User: The target is a DUF7352 domain-containing protein, possibly just one domain of it.

Target sequence: MRIVRYPLDVVDYQQVQPLWPGRILSVAPGRVEDAEAYKQHIDMWAVDDDPNRGDRLPPILGVWIVGTGNPIPAALIENDAMFHGTCVMKSGLVWHVFTAVIGHAENPKAEPAPVYSSVDDMVERIRARRGRPGIGE

Starting binder, a 76-residue miniprotein: GITFEGILRFLAVLIADYITDPDEKADFRRLYALVQRQLARSRRRGRVASDARHVYRQVRKIMTPAERRRLRRAAQ

Modelled complex:
């Protein structure tokens, strides 16, 4: 087991791609306030508890970052997300971090090209679904 | 201008609060993940602003008029 750092963008919701985060230990403002990458950045540390990584699908971790005074998203409550801490940024903005396991990644070894490979391709797939008479209007 | 962070925020709210069909949620969650991957790629290439505008135009194609208004506000 080892401790792994997950850099989070400061956005309302994001998914952390497959690692085996066993226990989330803490969150804190990112150490480097550099250009574009770190100015909107929170660090999350977790134990990498992957004793059977070859045999199991990695979790997809949903991450909600909620500003003080902002409405709590319904999905945060619906997914029974766990609170991990509050980050007071150098700007003075205050962010509260919540996570939940929302699913599991498909086996990355089994499908290195499931070929939802671009935003454009996925947009066309969704467009086809929404354009159907029973869905769109 | 248009930002990836604004687009991602819009999609997260849409998935969480407005979409109820599980298959549609899954499609939009996949789109969300692909937008995040594009942001990472765009940062490495120094093309964040132009790629964000491209992604915005693509996402806009699949939105209702009401959703487009919310997207425009969120993406800026």
């Amino acid at each position: 087991m080892r401790i792994v750092r997950y850099p989070l963008d400061v956005v309302d919701y994001q998914q952390v791609q497959p690692l085996w985060p066993g226990r989330i230990l803490s969150v804190a403002p990112g150490r480097v306030e550099d250009a574009e990458a770190y100015k909107q950045h929170i660090d999350m540390w977790a134990v990498d508890d992957d004793p059977n990584r070859g045999d199991r699908l990695p979790p997809i971790l949903g991450v909600w970052i909620v500003g003080t005074g902002n409405p709590i998203p319904a999905a945060l409550i619906e997914n029974d997300a766990m609170f991990h801490g509050t980050c007071v940024m150098k700007s003075g903005l205050v962010w509260h971090v919540f996570t939940a396991v929302i699913g599991h990644a498909e086996n990355p070894k089994a499908e290195p090209a499931p070929v939802y490979s671009s935003v454009d391709d996925m947009v066309e797939r969704i467009r086809a679904r929404r354009g159907r008479p029973g869905i769109g209007e | 201008g248009i930002t990836f962070e604004g687009i991602l925020r819009f999609l997260a709210v849409l998935i969480a609060d407005y979409i109820t069909d599980p298959d549609e949620k899954a499609d939009f969650r996949r789109l969300y993940a692909l937008v995040q991957r594009q942001l990472a790629r765009s940062r490495r290439r120094g093309r964040v602003a132009s790629d964000a505008r491209h992604v915005y135009r693509q996402v806009r194609k699949i939105m209702t008029p009401a959703e487009r208004r919310r997207l425009r506000r969120a993406a800026q």

How does this design sit on the target?

Expert: It has no reliably predicted placement. All structures and binding effects here are computed, so experiments might show something different.

User: The first step is Q36E, in binder helix 2, where Gln36 has no dependable partner. In what direction, if any, would it move binding?

Expert: In neither, by prediction. With the added negative charge the binder remains unplaced, so the starting design stays the parent sequence.

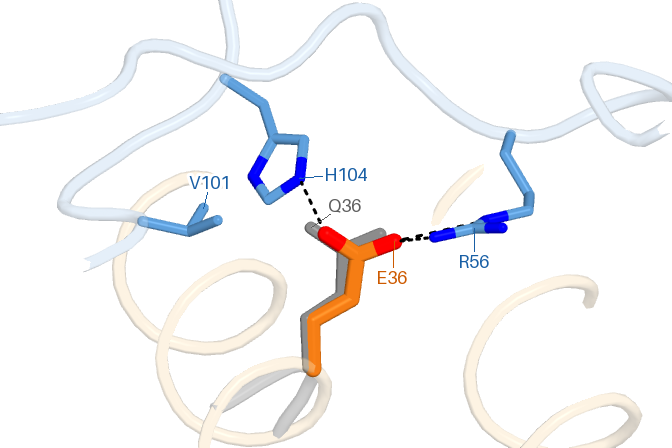
Q36E near target Arg56, Val101 and His104, with the old side chain gray, the new one orange and target residues blue. Each close-up shows one of several predicted models, with close polar atoms joined by dashes; some don't hold up in repeat predictions, and the text doesn't count them.

User: Asp17, in helix 1, has no established contact either. Explain briefly how D17G changes binding.

Expert: It leaves predicted binding as is. Removing the side chain yields no settled pose, and the swap is dropped.

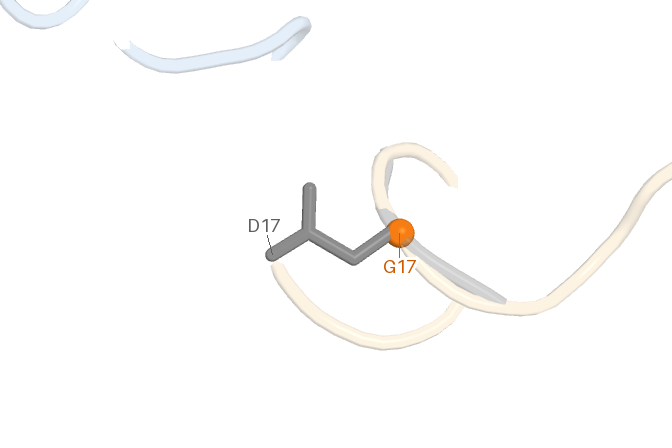
D17G, with no target residue close enough to draw.

User: How would binding shift with V48T, at a similarly unplaced valine in helix 3?

Expert: It would probably not shift. Threonine adds a hydroxyl at similar size, but the modelled placement stays uncertain and the parent is unchanged.

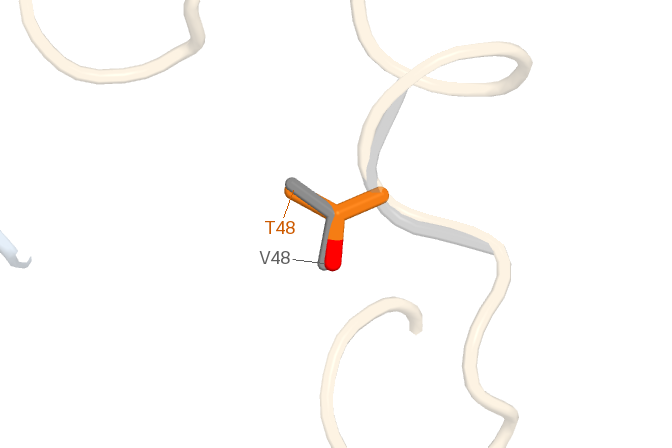
V48T, with no target residue near enough to show.

User: Which way does L34A move binding? Leu34, in helix 2, has no defined partner.

Expert: Upward, in the prediction. The binder now takes a credible pose, with Ala34 against target Val119. The smaller side chain may let helix 2 approach the target's helix more closely. L34A enters the parent sequence.

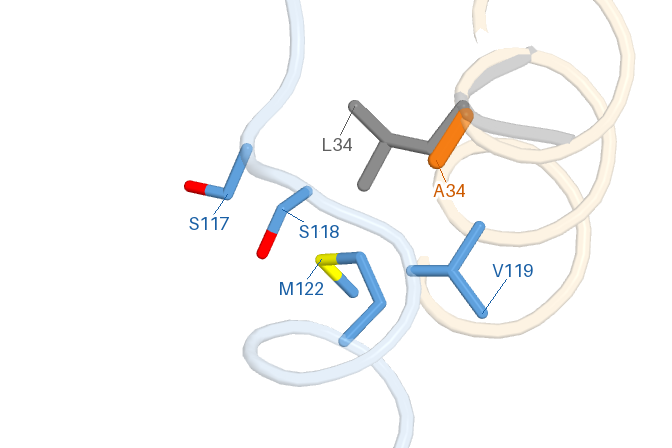
L34A beside target Ser117, Ser118, Val119 and Met122.

User: In that pose, Ile62 of helix 3 lies against target Val123, Ile126 and Arg127, and its backbone hydrogen-bonds to Arg130. What does I62T do?

Expert: It leaves computed binding about the same. The pose moves and threonine loses Arg127 but keeps the other contacts, which may be enough. Ile62 stays.

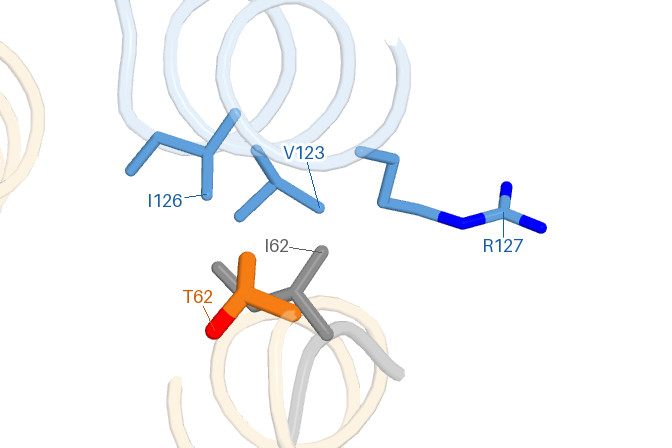
I62T with target Val123, Ile126 and Arg127.

User: Ala33, in helix 2, only grazes target Val101 and His104. How would binding shift with A33L?

Expert: It would probably stay put. The binder repositions, Leu33 finds no consistent partner, and binder Asp27 loses its salt bridge to target Arg125. The swap is not kept.

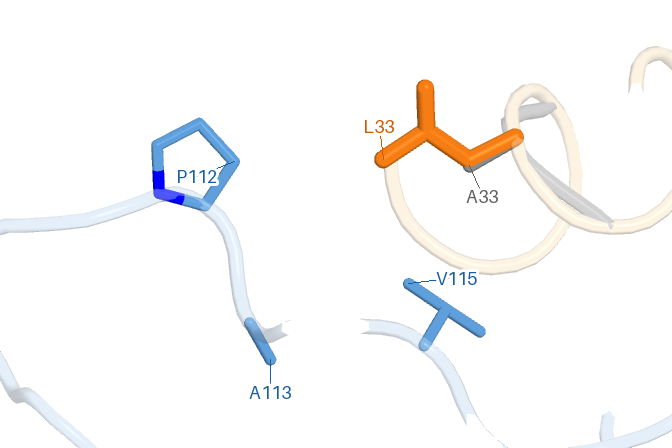
A33L near target Pro112, Ala113 and Val115.

User: Arg29, also in helix 2, rests on target Leu57. Does R29V move binding either way?

Expert: No, predicted binding holds level. In a shifted pose, valine just brushes target Leu93 and Trp95, perhaps too lightly to matter, and the Asp27 salt bridge to Arg125 again goes. Arg29 stays.

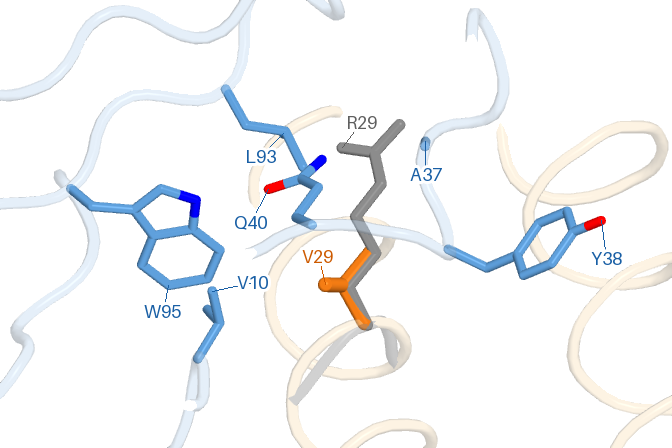
R29V with target residues including Tyr38, Leu93 and Trp95.

User: Leu31, in helix 2, nestles against target Val119, Met122 and Ile126. Explain how L31F changes binding.

Expert: It erodes predicted binding, and the binder no longer has a trustworthy pose. A rigid ring probably fits this hydrophobic patch less well than leucine, which stays.

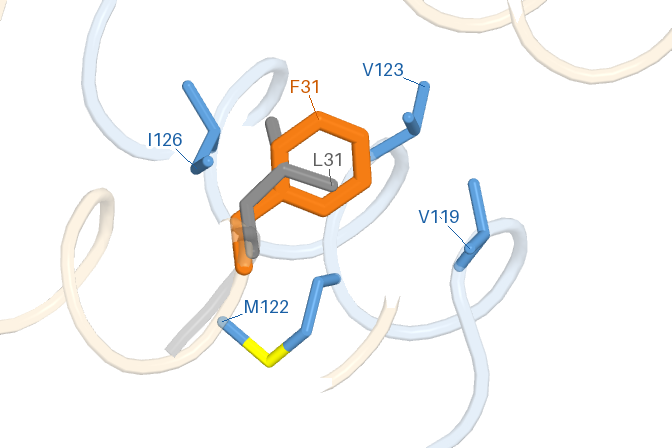
L31F against target Val119, Met122, Val123 and Ile126.

User: How would binding shift if R29Y replaced the arginine lying on target Leu57?

Expert: It would probably not shift. The pose does, putting Tyr29 on target Gly67, Leu93 and Trp95, while binder Glu5 and Leu8 reach Tyr38 and binder Ala12 reaches Leu93. These contacts don't explain the lack of gain, and the parent stands.

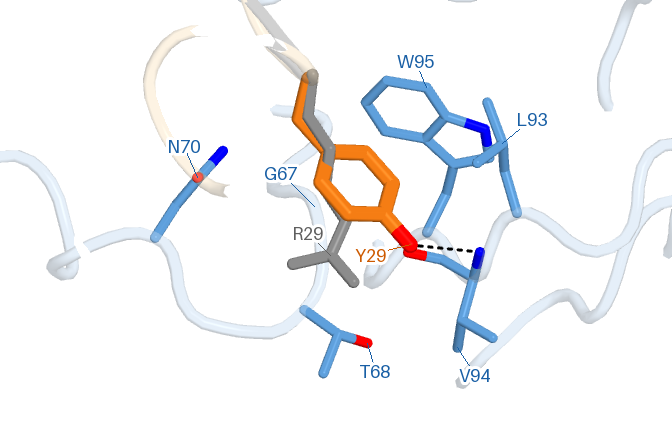
R29Y with target residues including Gly67, Leu93 and Trp95.

User: In what direction would L31W move binding, given Leu31's place on target Val119, Met122 and Ile126?

Expert: Downward, by prediction, and the placement becomes uncertain again. Both aromatics fare worse here, suggesting that the space suits a smaller, aliphatic side chain. Leu31 is retained.

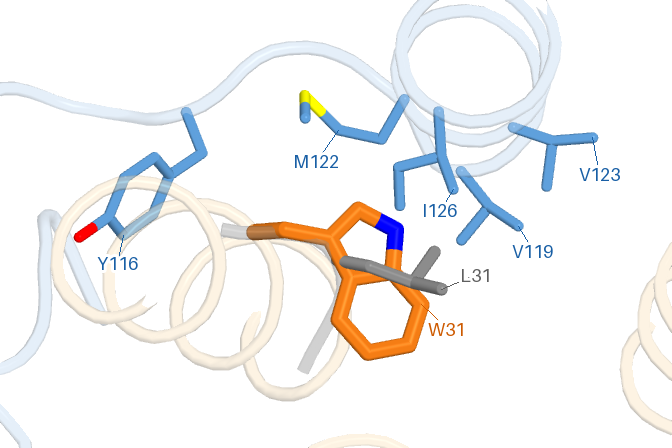
L31W among target Tyr116, Val119, Met122, Val123 and Ile126.

User: The next step is R29Q/A33L. Arg29 touches target Leu57, and Ala33 skims Val101 and His104. What happens to binding?

Expert: The pair boosts predicted binding greatly. In a new pose, Gln29 lies against target Gly67 and Trp95 and hydrogen-bonds to Asn70 and the Thr68 backbone. Leu33 settles among target Val10, Val11, Asp12, Trp95 and Tyr116. Helix 1 gains contacts too, Glu5 with target Tyr38, and Ala12 and Ile15 with Leu93, though binder Arg37 loses its hydrogen bond to the Ser117 backbone.

Since A33L alone made no difference, glutamine's hydrogen bonds may position the helix so that leucine can reach this largely hydrophobic site. Both swaps join the parent sequence.

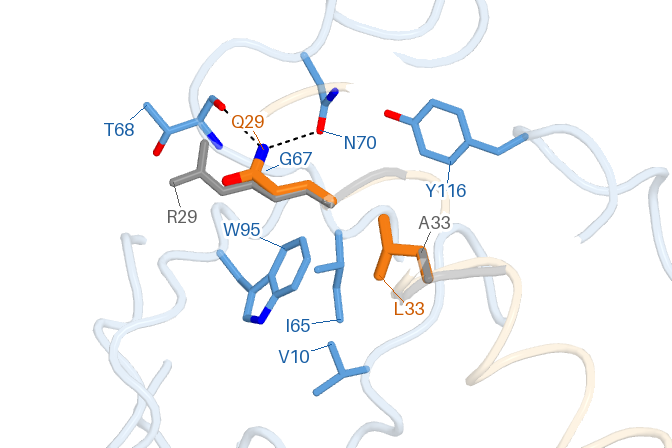
R29Q/A33L with target residues including Val10, Thr68, Asn70, Trp95 and Tyr116.

User: How would binding shift with L33A, which keeps Gln29 but takes leucine away from target Val10, Val11, Asp12, Trp95 and Tyr116?

Expert: It would likely weaken sharply. Alanine makes no lasting contact and the pose moves, parting binder Ala26 from target Asn70 and Gln29 from Gly67. So neither swap appears sufficient without the other, and Leu33 stays.

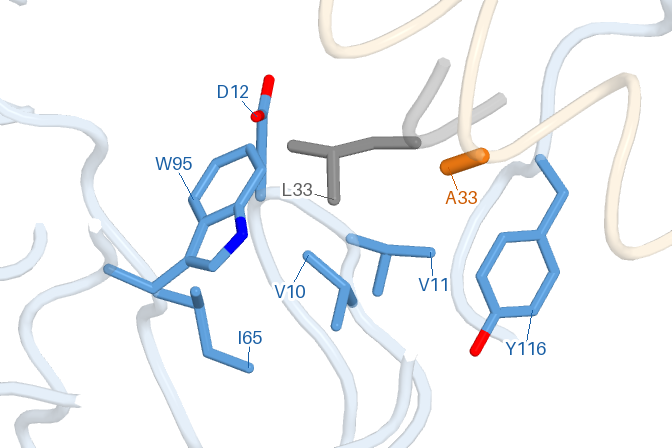
L33A with target Val10, Val11, Asp12, Ile65, Trp95 and Tyr116.

User: Binder Ala12, in helix 1, sits on target Leu93. Which way would A12L take binding?

Expert: Steeply downward, in the prediction. Leu12 meets target Tyr38 and Gln40 instead. Binder Arg30 picks up target Pro71 and Ser117, and Arg37 packs against Asp12, but Ala26 loses its packing on Asn70, and Gln29 loses Gly67 and its hydrogen bond to Asn70. The extra bulk may lever helix 2 off that loop. Ala12 is kept.

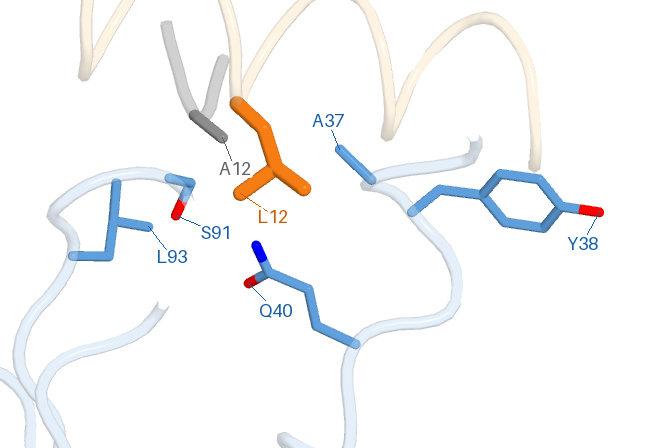
A12L near target Ala37, Tyr38, Gln40, Ser91 and Leu93.

User: Ala26, in helix 2, touches target Asn70 and hydrogen-bonds to it through the backbone. Explain how A26S changes binding.

Expert: It erodes modelled binding severely. Ser26 still hydrogen-bonds to Asn70, while binder Leu8 gains target Tyr38 and Tyr32 gains Gln40 and the Tyr38 backbone. However, Tyr32 leaves target Trp95, Leu33 leaves Val11, and Arg37 loses its salt bridge to Asp12. Accommodating the hydroxyl may disturb packing further along the helix. Ala26 stays.

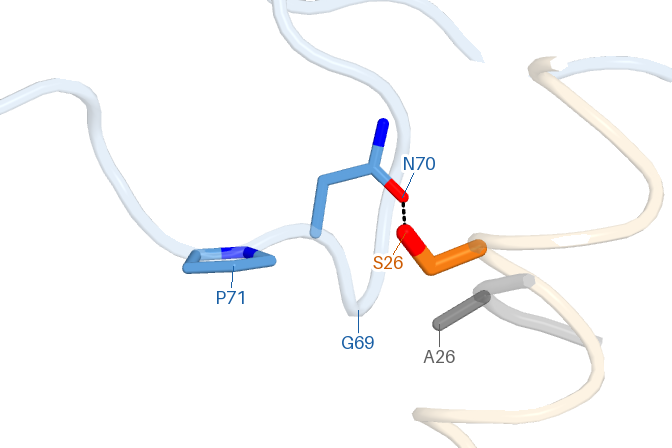
A26S beside target Gly69, Asn70 and Pro71.

User: Gln36 now makes glancing contact with target Val10 and Val11. How would binding shift with Q36S?

Expert: It would probably strengthen. Ser36 hydrogen-bonds to the Val10 backbone, although binder Glu5 slips off target Tyr38 and Ala26 no longer packs against Asn70. A short hydroxyl side chain seems well matched to this gap. The earlier glutamate was tried without a settled pose, so it offers little comparison. Q36S is carried forward.

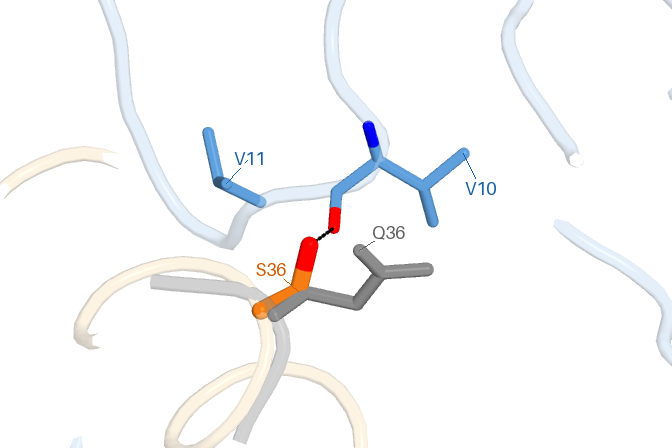
Q36S next to target Val10 and Val11.

User: Phe28, in helix 2, leans on target Ile126 and Arg130. In what direction, if any, would F28W move binding?

Expert: Downward, as computed. Trp28 keeps only Ile126, and binder Asp27 loses its contact with that residue. Binder Glu5 and Arg37 gain target Tyr38 and Tyr116, respectively, but Lys61 comes close to the like-charged target Arg127. The larger ring may unsettle the fit along the target's helix, so Phe28 stays.

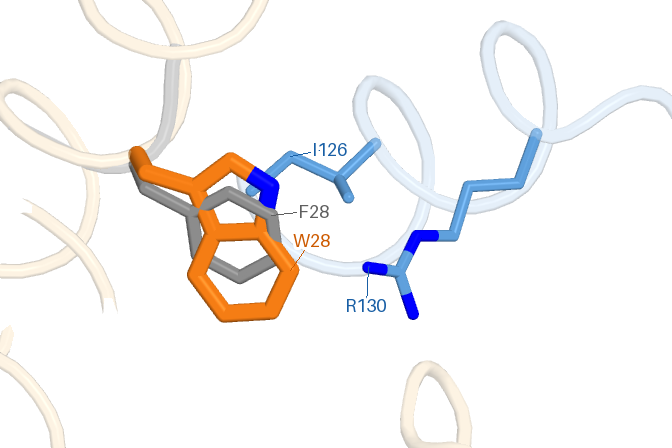
F28W with target Ile126 and Arg130.

User: Which design comes out best overall?

Expert: The one carrying R29Q/A33L/L34A/Q36S. It is predicted to bind far better than the start, with a confidently modelled interface.

Final sequence: GITFEGILRFLAVLIADYITDPDEKADFQRLYLAVSRQLARSRRRGRVASDARHVYRQVRKIMTPAERRRLRRAAQ

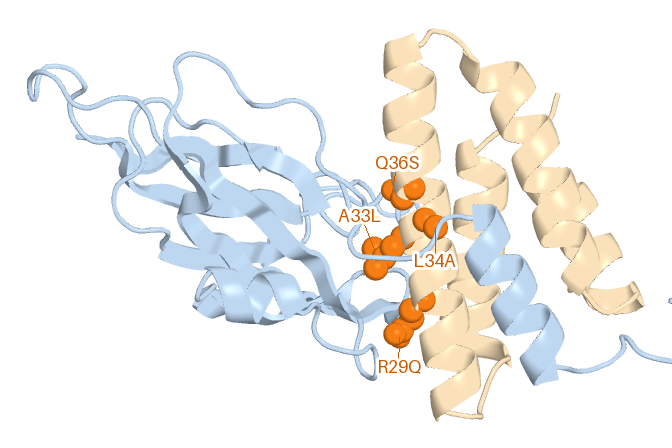
The final complex, with the target pale blue, the binder pale orange and side chains that differ from the start as orange spheres.

User: What does this target want from a binder?

Expert: The predictions favor an interface carried by binder helix 2. On one side, Gln29 supplies hydrogen bonds to the loop at target Thr68 and Asn70, while Leu33 fills the site by Val10, Val11, Trp95 and Tyr116. The two work as a pair. Tyr32 covers target Leu93 and Trp95, and a small polar Ser36 reaches the Val10 backbone.

On the other side, the target's helix from Val119 to Ile126 takes hydrophobic residues of fitting size: Phe28, Leu31 and a small Ala34, joined by Val35, Val55 and Ile62, where threonine was tolerated in an earlier parent.

Complementary charges line the edges, though no step tests them directly. Binder Glu24, Asp27 and Glu67 meet the target's Arg125, Arg129 and Arg130 cluster, Arg37 pairs with target Asp12, and Arg41 and Arg44 pair with Glu111.

The predictions favor keeping alanine at binder positions 12 and 26, and avoiding leucine at 12, serine at 26, tryptophan at 28, aromatic rings at 31 and alanine at 33.